Engineer: The surface our minibinder covers is a set of strands and an adjoining loop on a DUF2924 domain-containing protein from an unclassified Massilia.

The target is MKNPMRQHAIDIPVSVHVFNDLCAYRERGGDRRDLAVLAETAIAHWLALQSQQPALYAGRRAISGYQWKNLFLPSGTLLRTRYRGKSYYAAVDGDDIVFEGHKMSPSEFVNALGGAARNAWQRIWILFPNEAKWLLAARLRHQND

The starting binder is DDDLDNIEVLRIPVINKATGDRDLVVFTLEFDRKKGTVDIHTLIFTPGGVVSLKPIHVPVSELDRTIERILEPFIVLN

A model of the two together, with the target as the first chain:
């Protein structure tokens, strides 16, 4: 693009996985727009929703989630911790971590099972929505630094 | 935690037969290969919140039947 208005366009790399999903959407849905136009429209639509949207659950990878320091946990994220040989699972539902019907922080989740204060970052494993691999929260914390 | 390779997660979109709501049933299956057993942890994401079920411990041979029983109130999507 070589006119002054087009010089404000930038390249934003996306994963091959996202690119392939976008292409599959076009094939299945019959959307014939150019990929660049479709991507810009999707980003613009997502941005419009951020300031006014309650959490969208069904398939709309909610923009809502729990902000844990520098780590954002989207709605649908699972949290796992172990205590005395048993596993316990909490989930992010909307903006809150929920364990057995109670909203709580990660530290409260770990401490609700008993005992002395424990470092939640070293005790919680995270599974992001639509992912298959559990990641230690402490590793995710360092990646965001 | 050294047992992460033995954990499987199933995410099953459903319709609640009683309410018509779209729910998401999430099973976290913890296998014990030495004992041939599985612990089934169930979370159900609903419009009213997340419901957690009491964990169920069964032989692996009973896994499918147990999941079918849990899913009985729902219509599975896909």
């Amino acid at each position: 693009m070589k006119n002054p208005m087009r010089q404000h366009a930038i390249d934003i790399p996306v994963s091959v996985h996202v690119f392939n999903d976008l292409c599959a959407y076009r094939e299945r849905g019959g959307d014939r727009r150019d990929l660049a136009v479709l991507a810009e429209t999707a980003i613009a639509h997502w941005l419009a929703l951020q300031s006014q949207q309650p959490a969208l659950y069904a398939g709309r990878r909610a923009i809502s989630g729990y902000q844990w320091k520098n780590l954002f946990l989207p709605s649908g994220t699972l949290l796992r911790t172990r205590y005395r040989g048993k596993s316990y699972y909490a989930a992010v539902d909307g903006d809150d971590i929920v364990f057995e019907g109670h909203k709580m922080s990660p530290s409260e989740f770990v401490n609700a099972l008993g005992g002395a204060a424990r470092n939640a970052w070293q005790r919680i494993w995270i599974l992001f929505p639509n992912e298959a691999k559990w990641l230690l929260a402490a590793r995710l914390r360092h990646q965001n630094d | 935690d050294d047992d992460l390779d033995n954990i499987e997660v199933l995410r099953i979109p459903v319709i609640n037969k009683a309410t018509g709501d779209r729910d998401l049933v999430v099973f976290t299956l913890e296998f014990d290969r030495k004992k041939g057993t599985v612990d089934i942890h169930t979370l159900i994401f609903t419009p009213g919140g997340v419901v957690s079920l009491k964990p169920i411990h069964v032989p692996v041979s009973e896994l499918d039947r147990t999941i079918e029983r849990i899913l009985e109130p729902f219509i599975v999507l896909n």

Analyst: None of these binders has been made or assayed, so every structure and binding effect is a prediction.

Engineer: The first trial is K35R, at a binder loop position with no steady target contact.

Analyst: The score is essentially unchanged. Arginine makes no steady contact either, and the starting binder remains the parent sequence.

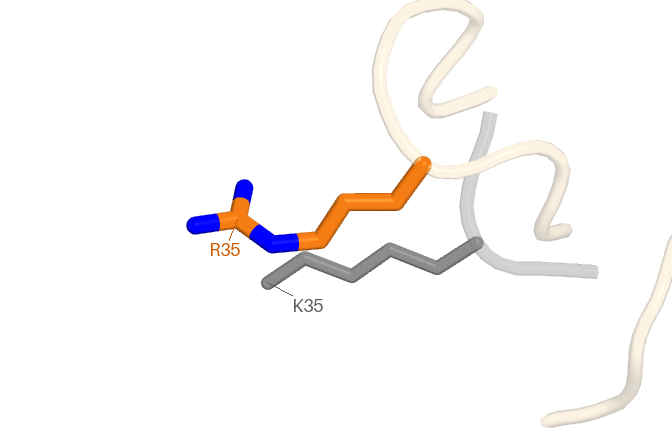
K35R, with no target residue near enough to draw; close-ups show old side chains in gray, new ones in orange and target residues in blue. Here and below, any dashes link polar atoms that lie close in one sampled model; the discussion ignores those that don't recur across predictions.

Engineer: What about R11I with L43Q? Binder Arg11 hydrogen-bonds to the target backbone at Phe128 and Glu131 and rests against Asn130. Binder Leu43 grazes target Leu78, Tyr89, Ala90 and Ala91.

Analyst: The pair is far inferior by the score, with no reliable binding position. Isoleucine's side chain cannot hydrogen-bond, and glutamine brings polarity to a greasy patch. Either could be responsible.

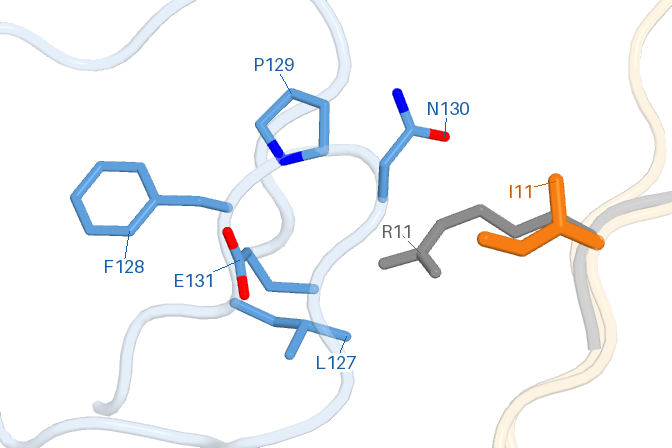
R11I overlaid on the parent pose, beside target residues Leu127 to Glu131.

Engineer: Next is E30L. Binder Glu30 forms a salt bridge with target Arg80, hydrogen-bonds to Ser87 and Tyr89, and lies against that tyrosine.

Analyst: Predicted binding is much weaker, and no dependable pose emerges. Leucine can pack but offers neither charge nor hydrogen bonds, so this spot probably needs a polar partner.

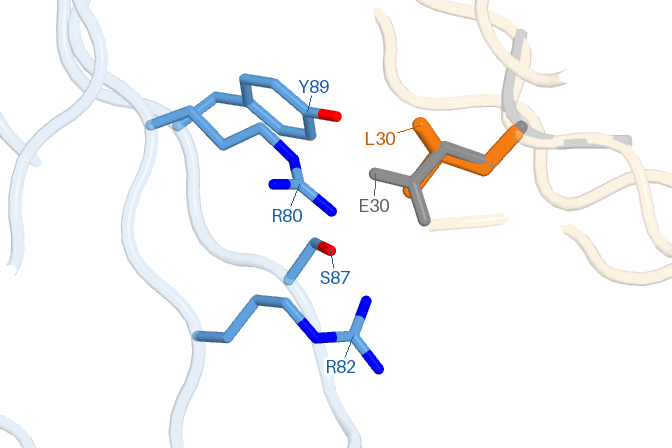
E30L overlaid on the parent pose, near target Arg80, Arg82, Ser87 and Tyr89.

Engineer: And L43E with V50F? Leu43 has those light contacts, and binder Val50 sits against target Asp93.

Analyst: This is far inferior by the score, and its placement is uncertain. Burying a charge at 43 may be costly, or phenylalanine may be too bulky at 50.

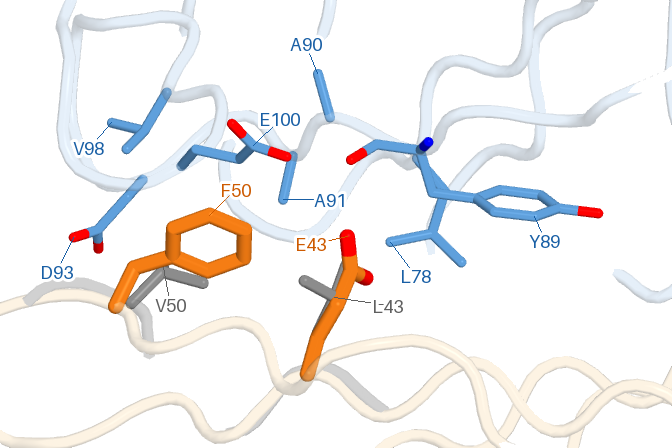
L43E and V50F overlaid on the parent pose, near target Leu78, Tyr89, Ala91 and Asp93.

Engineer: E68R reverses a charge on the binder's helix, where Glu68 has no steady target contact.

Analyst: It is predicted to bind more tightly and becomes the parent sequence. Arg68 has no steady contact either, so the interface doesn't explain the gain.

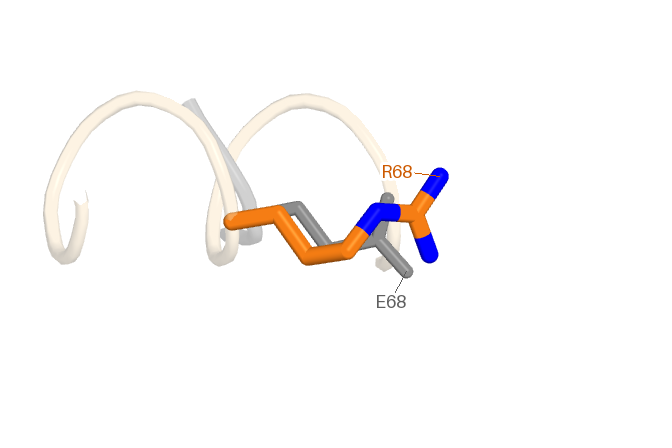
E68R, with no target residue close enough to draw.

Engineer: Now D2N, R11Q and F45W. Binder Asp2 has no steady contact, Arg11 holds the target loop, and binder Phe45 covers target Gly76, Leu78 and Ala91.

Analyst: The combination is inferior by the score. Asn2 and Gln11 make no steady contacts, while Trp45 meets target Leu56, Gly76, Ala91, Val92 and Asp93. Losing the loop bonds may outweigh the broader packing, but no mutation is isolated.

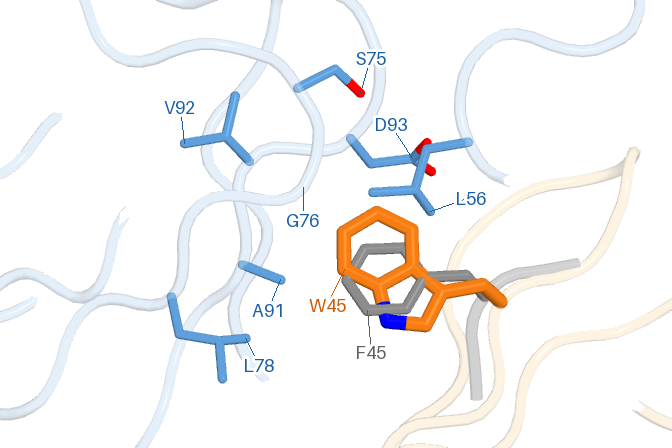
F45W among target Leu56, Gly76, Leu78, Ala91, Val92 and Asp93.

Engineer: What of D23E with L24D? Neither binder strand residue steadily touches the target in this parent sequence.

Analyst: They score about level, so neither is kept. Both remain without steady contacts. Binder Arg11 trades its loop contacts for a backbone hydrogen bond to target Gly76, suggesting it has an alternative partner.

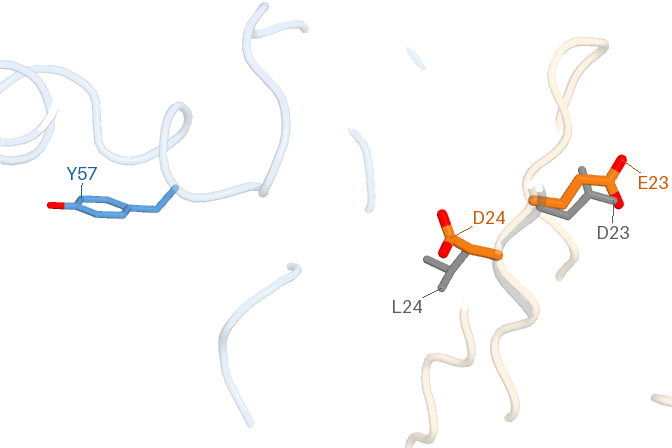
L24D and D23E, with target Tyr57.

Engineer: Take P13A, D23E and S52A. Of these binder residues, only Ser52 reaches the target, brushing Glu100.

Analyst: Predicted binding is about the same, and the parent sequence stays. None of the replacements has a steady contact, so that light touch seems dispensable.

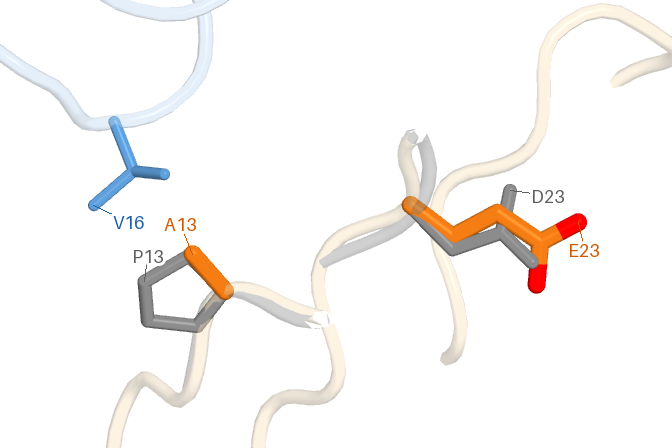
P13A and D23E, with the old binder overlaid on the new pose, and target Val16.

Engineer: L4P alters the binder's opening loop, where Leu4 lies against target Trp125 and Trp134.

Analyst: The score hardly moves, and it isn't adopted. Proline's nonpolar ring meets both tryptophans, apparently standing in for leucine, and the backbone of binder Asp2 gains a hydrogen bond to target Arg80.

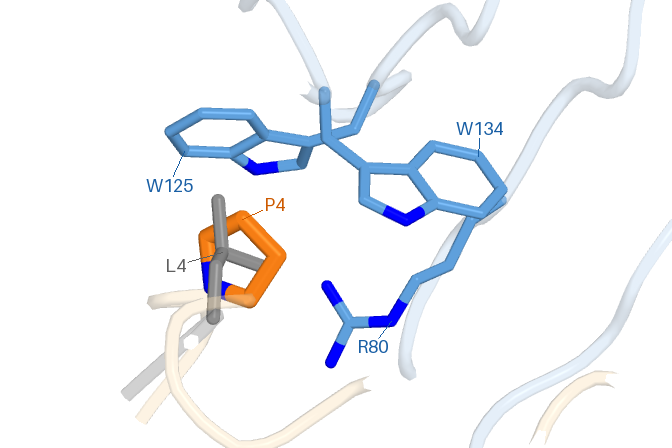
L4P beside target Arg80, Trp125 and Trp134.

Engineer: How about L4A, F45S and V50E? The old residues cover the target's tryptophan pair, Gly76 patch and Asp93, respectively.

Analyst: The variant is predicted to bind far more weakly, without a trustworthy pose. Alanine and serine remove nonpolar surface, and glutamate may repel Asp93. Their shares can't be separated.

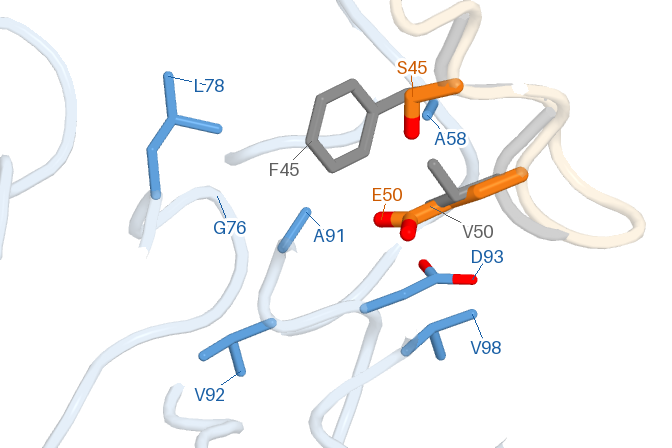
V50E and F45S overlaid on the parent pose, near target Gly76, Leu78, Ala91 and Asp93.

Engineer: Then R11L with V50H, replacing the binder's contacts with the target loop and Asp93?

Analyst: By the score it is far inferior, with no convincing placement. Leucine cannot supply arginine's hydrogen bonds, and histidine may fit poorly at 50.

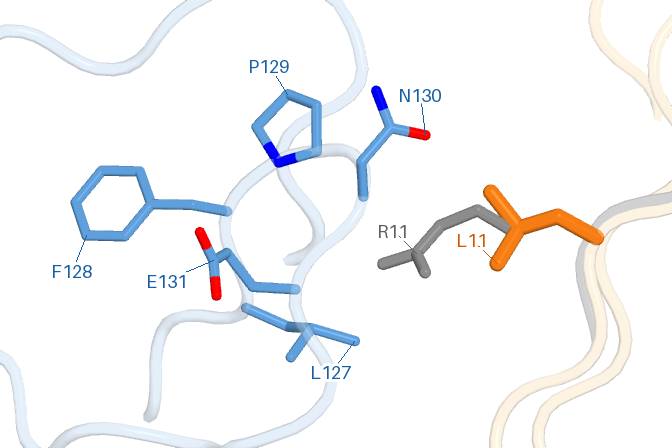
R11L overlaid on the parent pose, beside target Leu127 to Glu131.

Engineer: R11M comes with F45L, changing the loop-binding arginine and the ring over target Gly76, Leu78 and Ala91.

Analyst: Predicted binding is much weaker, and the binder shifts. Met11 only skims target Leu78, and Leu45 skims His17. Two anchors have probably loosened together.

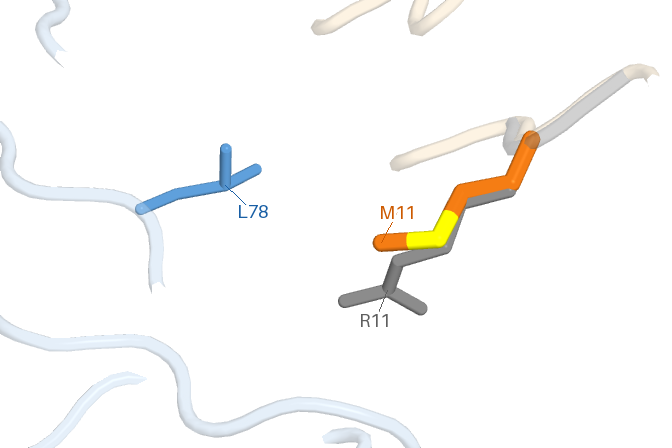
R11M, with the old binder overlaid on the new pose, near target Leu78.

Engineer: Consider D3N, L4P and D23E. Binder Asp3 and Asp23 lack steady contacts, and Leu4 meets the target tryptophans.

Analyst: This is superior by the score, and all three carry forward. Asn3 brushes target Trp125, Pro4 retains both tryptophans, and binder Asp2's backbone bonds to target Arg80. L4P and D23E appeared in earlier ties, so D3N or the combination may be responsible.

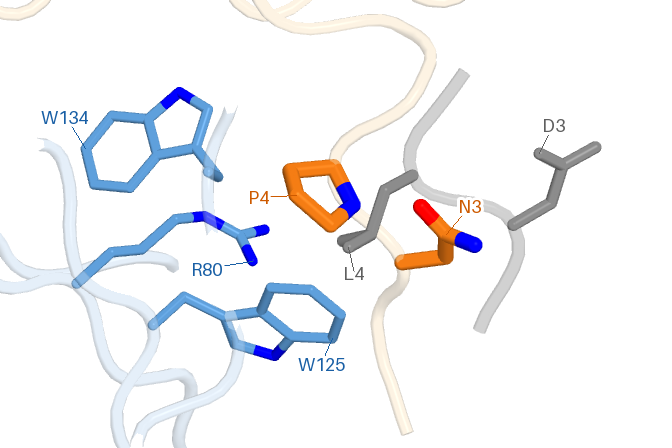
L4P and D3N near target Arg80, Trp125 and Trp134.

Engineer: Next are N3I, V9A and R22Y. Binder Asn3 grazes target Trp125, Val9 nestles against Leu127 and Trp134, and Arg22 brushes Asn20 and Cys23.

Analyst: They are predicted to bind more weakly. Ile3 packs against Trp125, but Ala9 only just reaches Leu127, Tyr22 has no steady contact, and binder Asp2 loses its backbone bond. Shrinking Val9 is one plausible cause.

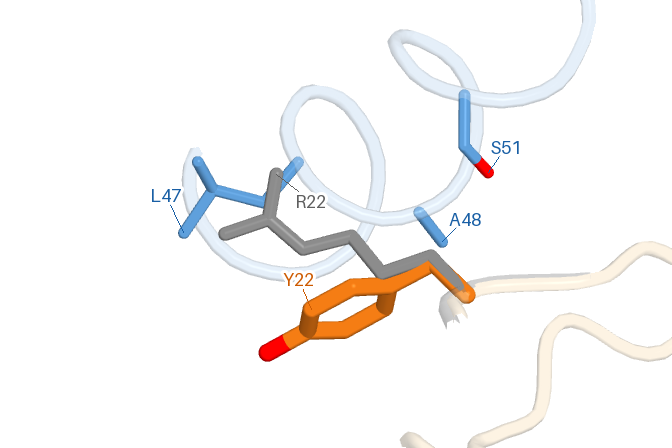
R22Y, with the old binder overlaid on the new pose, near target Leu47, Ala48 and Ser51.

Engineer: And F45L alone? Binder Phe45 now contacts target His17, Gly76, Leu78 and Ala91.

Analyst: It is inferior by the score. Leucine merely grazes Gly76 and Ala91. Glycine and alanine leave a shallow surface that a broad ring probably covers better.

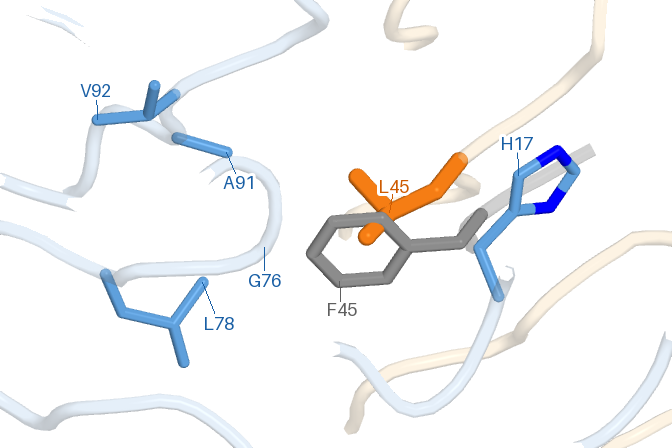
F45L near target His17, Gly76, Leu78, Ala91 and Val92.

Engineer: What does N3L do to the binder's light touch on target Trp125?

Analyst: Predicted binding weakens. Leu3 packs against target Arg80, Trp125 and Trp134, but binder Pro4 loses both tryptophans. The neighbours seem to compete for one surface.

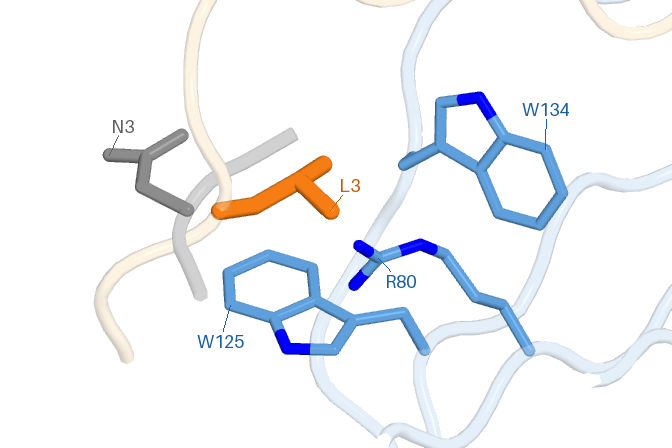
N3L beside target Arg80, Trp125 and Trp134.

Engineer: Now R22E with T28P. Binder Arg22 skims target Asn20 and Cys23, and Thr28 leans on Tyr89.

Analyst: The pair is predicted to bind more tightly and joins the parent sequence. Glu22 has no steady contact. Pro28 keeps Tyr89, and binder Leu43 now packs there too, although Glu30 loses its salt bridge to target Arg80. A snugger fit around the tyrosine may help, but neither mutation is isolated.

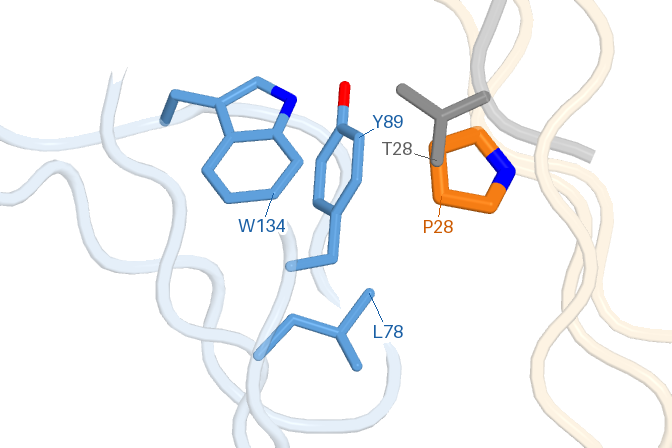
T28P near target Leu78, Tyr89 and Trp134.

Engineer: D2E lengthens binder Asp2, currently in a salt bridge with target Arg80.

Analyst: The score is about even, so Asp2 stays. Glu2 only brushes target Arg80 and Trp125, suggesting that this bridge adds little.

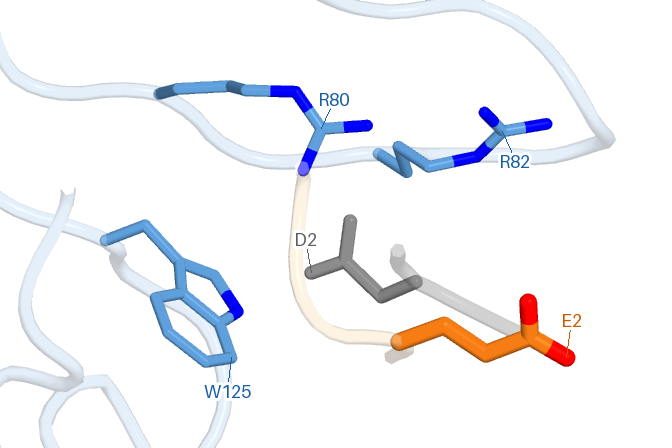
D2E near target Arg80, Arg82 and Trp125.

Engineer: What about V26I, L43I and G49L? Binder Val26 grazes target Leu78, Leu43 rests on Tyr89, and Gly49 grazes Asp93.

Analyst: The set is inferior by the score. Ile26 and Leu49 keep the same light touches, and Ile43 adds Leu78. Binder His41 and Val50 gain target Ser87 and Val98, respectively. These contacts don't explain the loss.

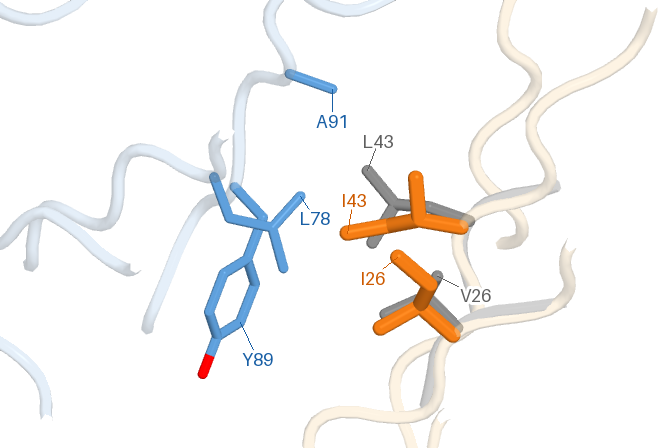
L43I and V26I near target Leu78, Tyr89 and Ala91.

Engineer: Which design comes out on top?

Analyst: The one carrying D3N, L4P, R22E, D23E, T28P and E68R. It is far superior to the start by the score, with a confidently predicted interface.

Its sequence is DDNPDNIEVLRIPVINKATGDEELVVFPLEFDRKKGTVDIHTLIFTPGGVVSLKPIHVPVSELDRTIRRILEPFIVLN

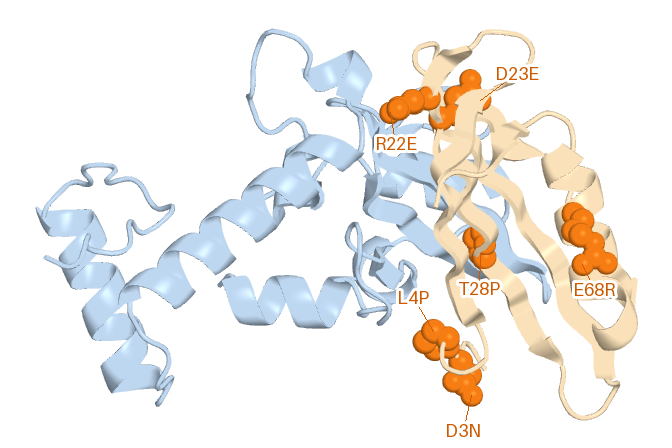
The final complex, with the target pale blue, the binder pale orange and side chains differing from the start as orange spheres.

Engineer: So what does this target want from a binder?

Analyst: The predictions favor nonpolar packing flanked by hydrogen bonds. Binder Glu30 supplies bonds to target Ser87 and Tyr89, which seem to matter more than its salt bridge. Binder Arg11 reaches the target loop's backbone; every variant replacing it scores worse, though always with other mutations.

For packing, they favor binder Phe45's ring over target Gly76, Leu78 and Ala91, with compact Val50 beside Ala91 and Asp93. Binder Pro28, His41 and Leu43 surround target Tyr89. Nonpolar binder residues Pro4, Ile7 and Val9 cover target Trp134, with Pro4 also meeting Trp125 and Val9 meeting Leu127.

The clearest things to avoid are leucine at binder positions 3, 30 or 45. Combined mutations also caution against nonpolar residues at 11, polar ones at 43, shrinking Val9, and bulk or charge at 50. Extra contacts alone do not guarantee tighter predicted binding.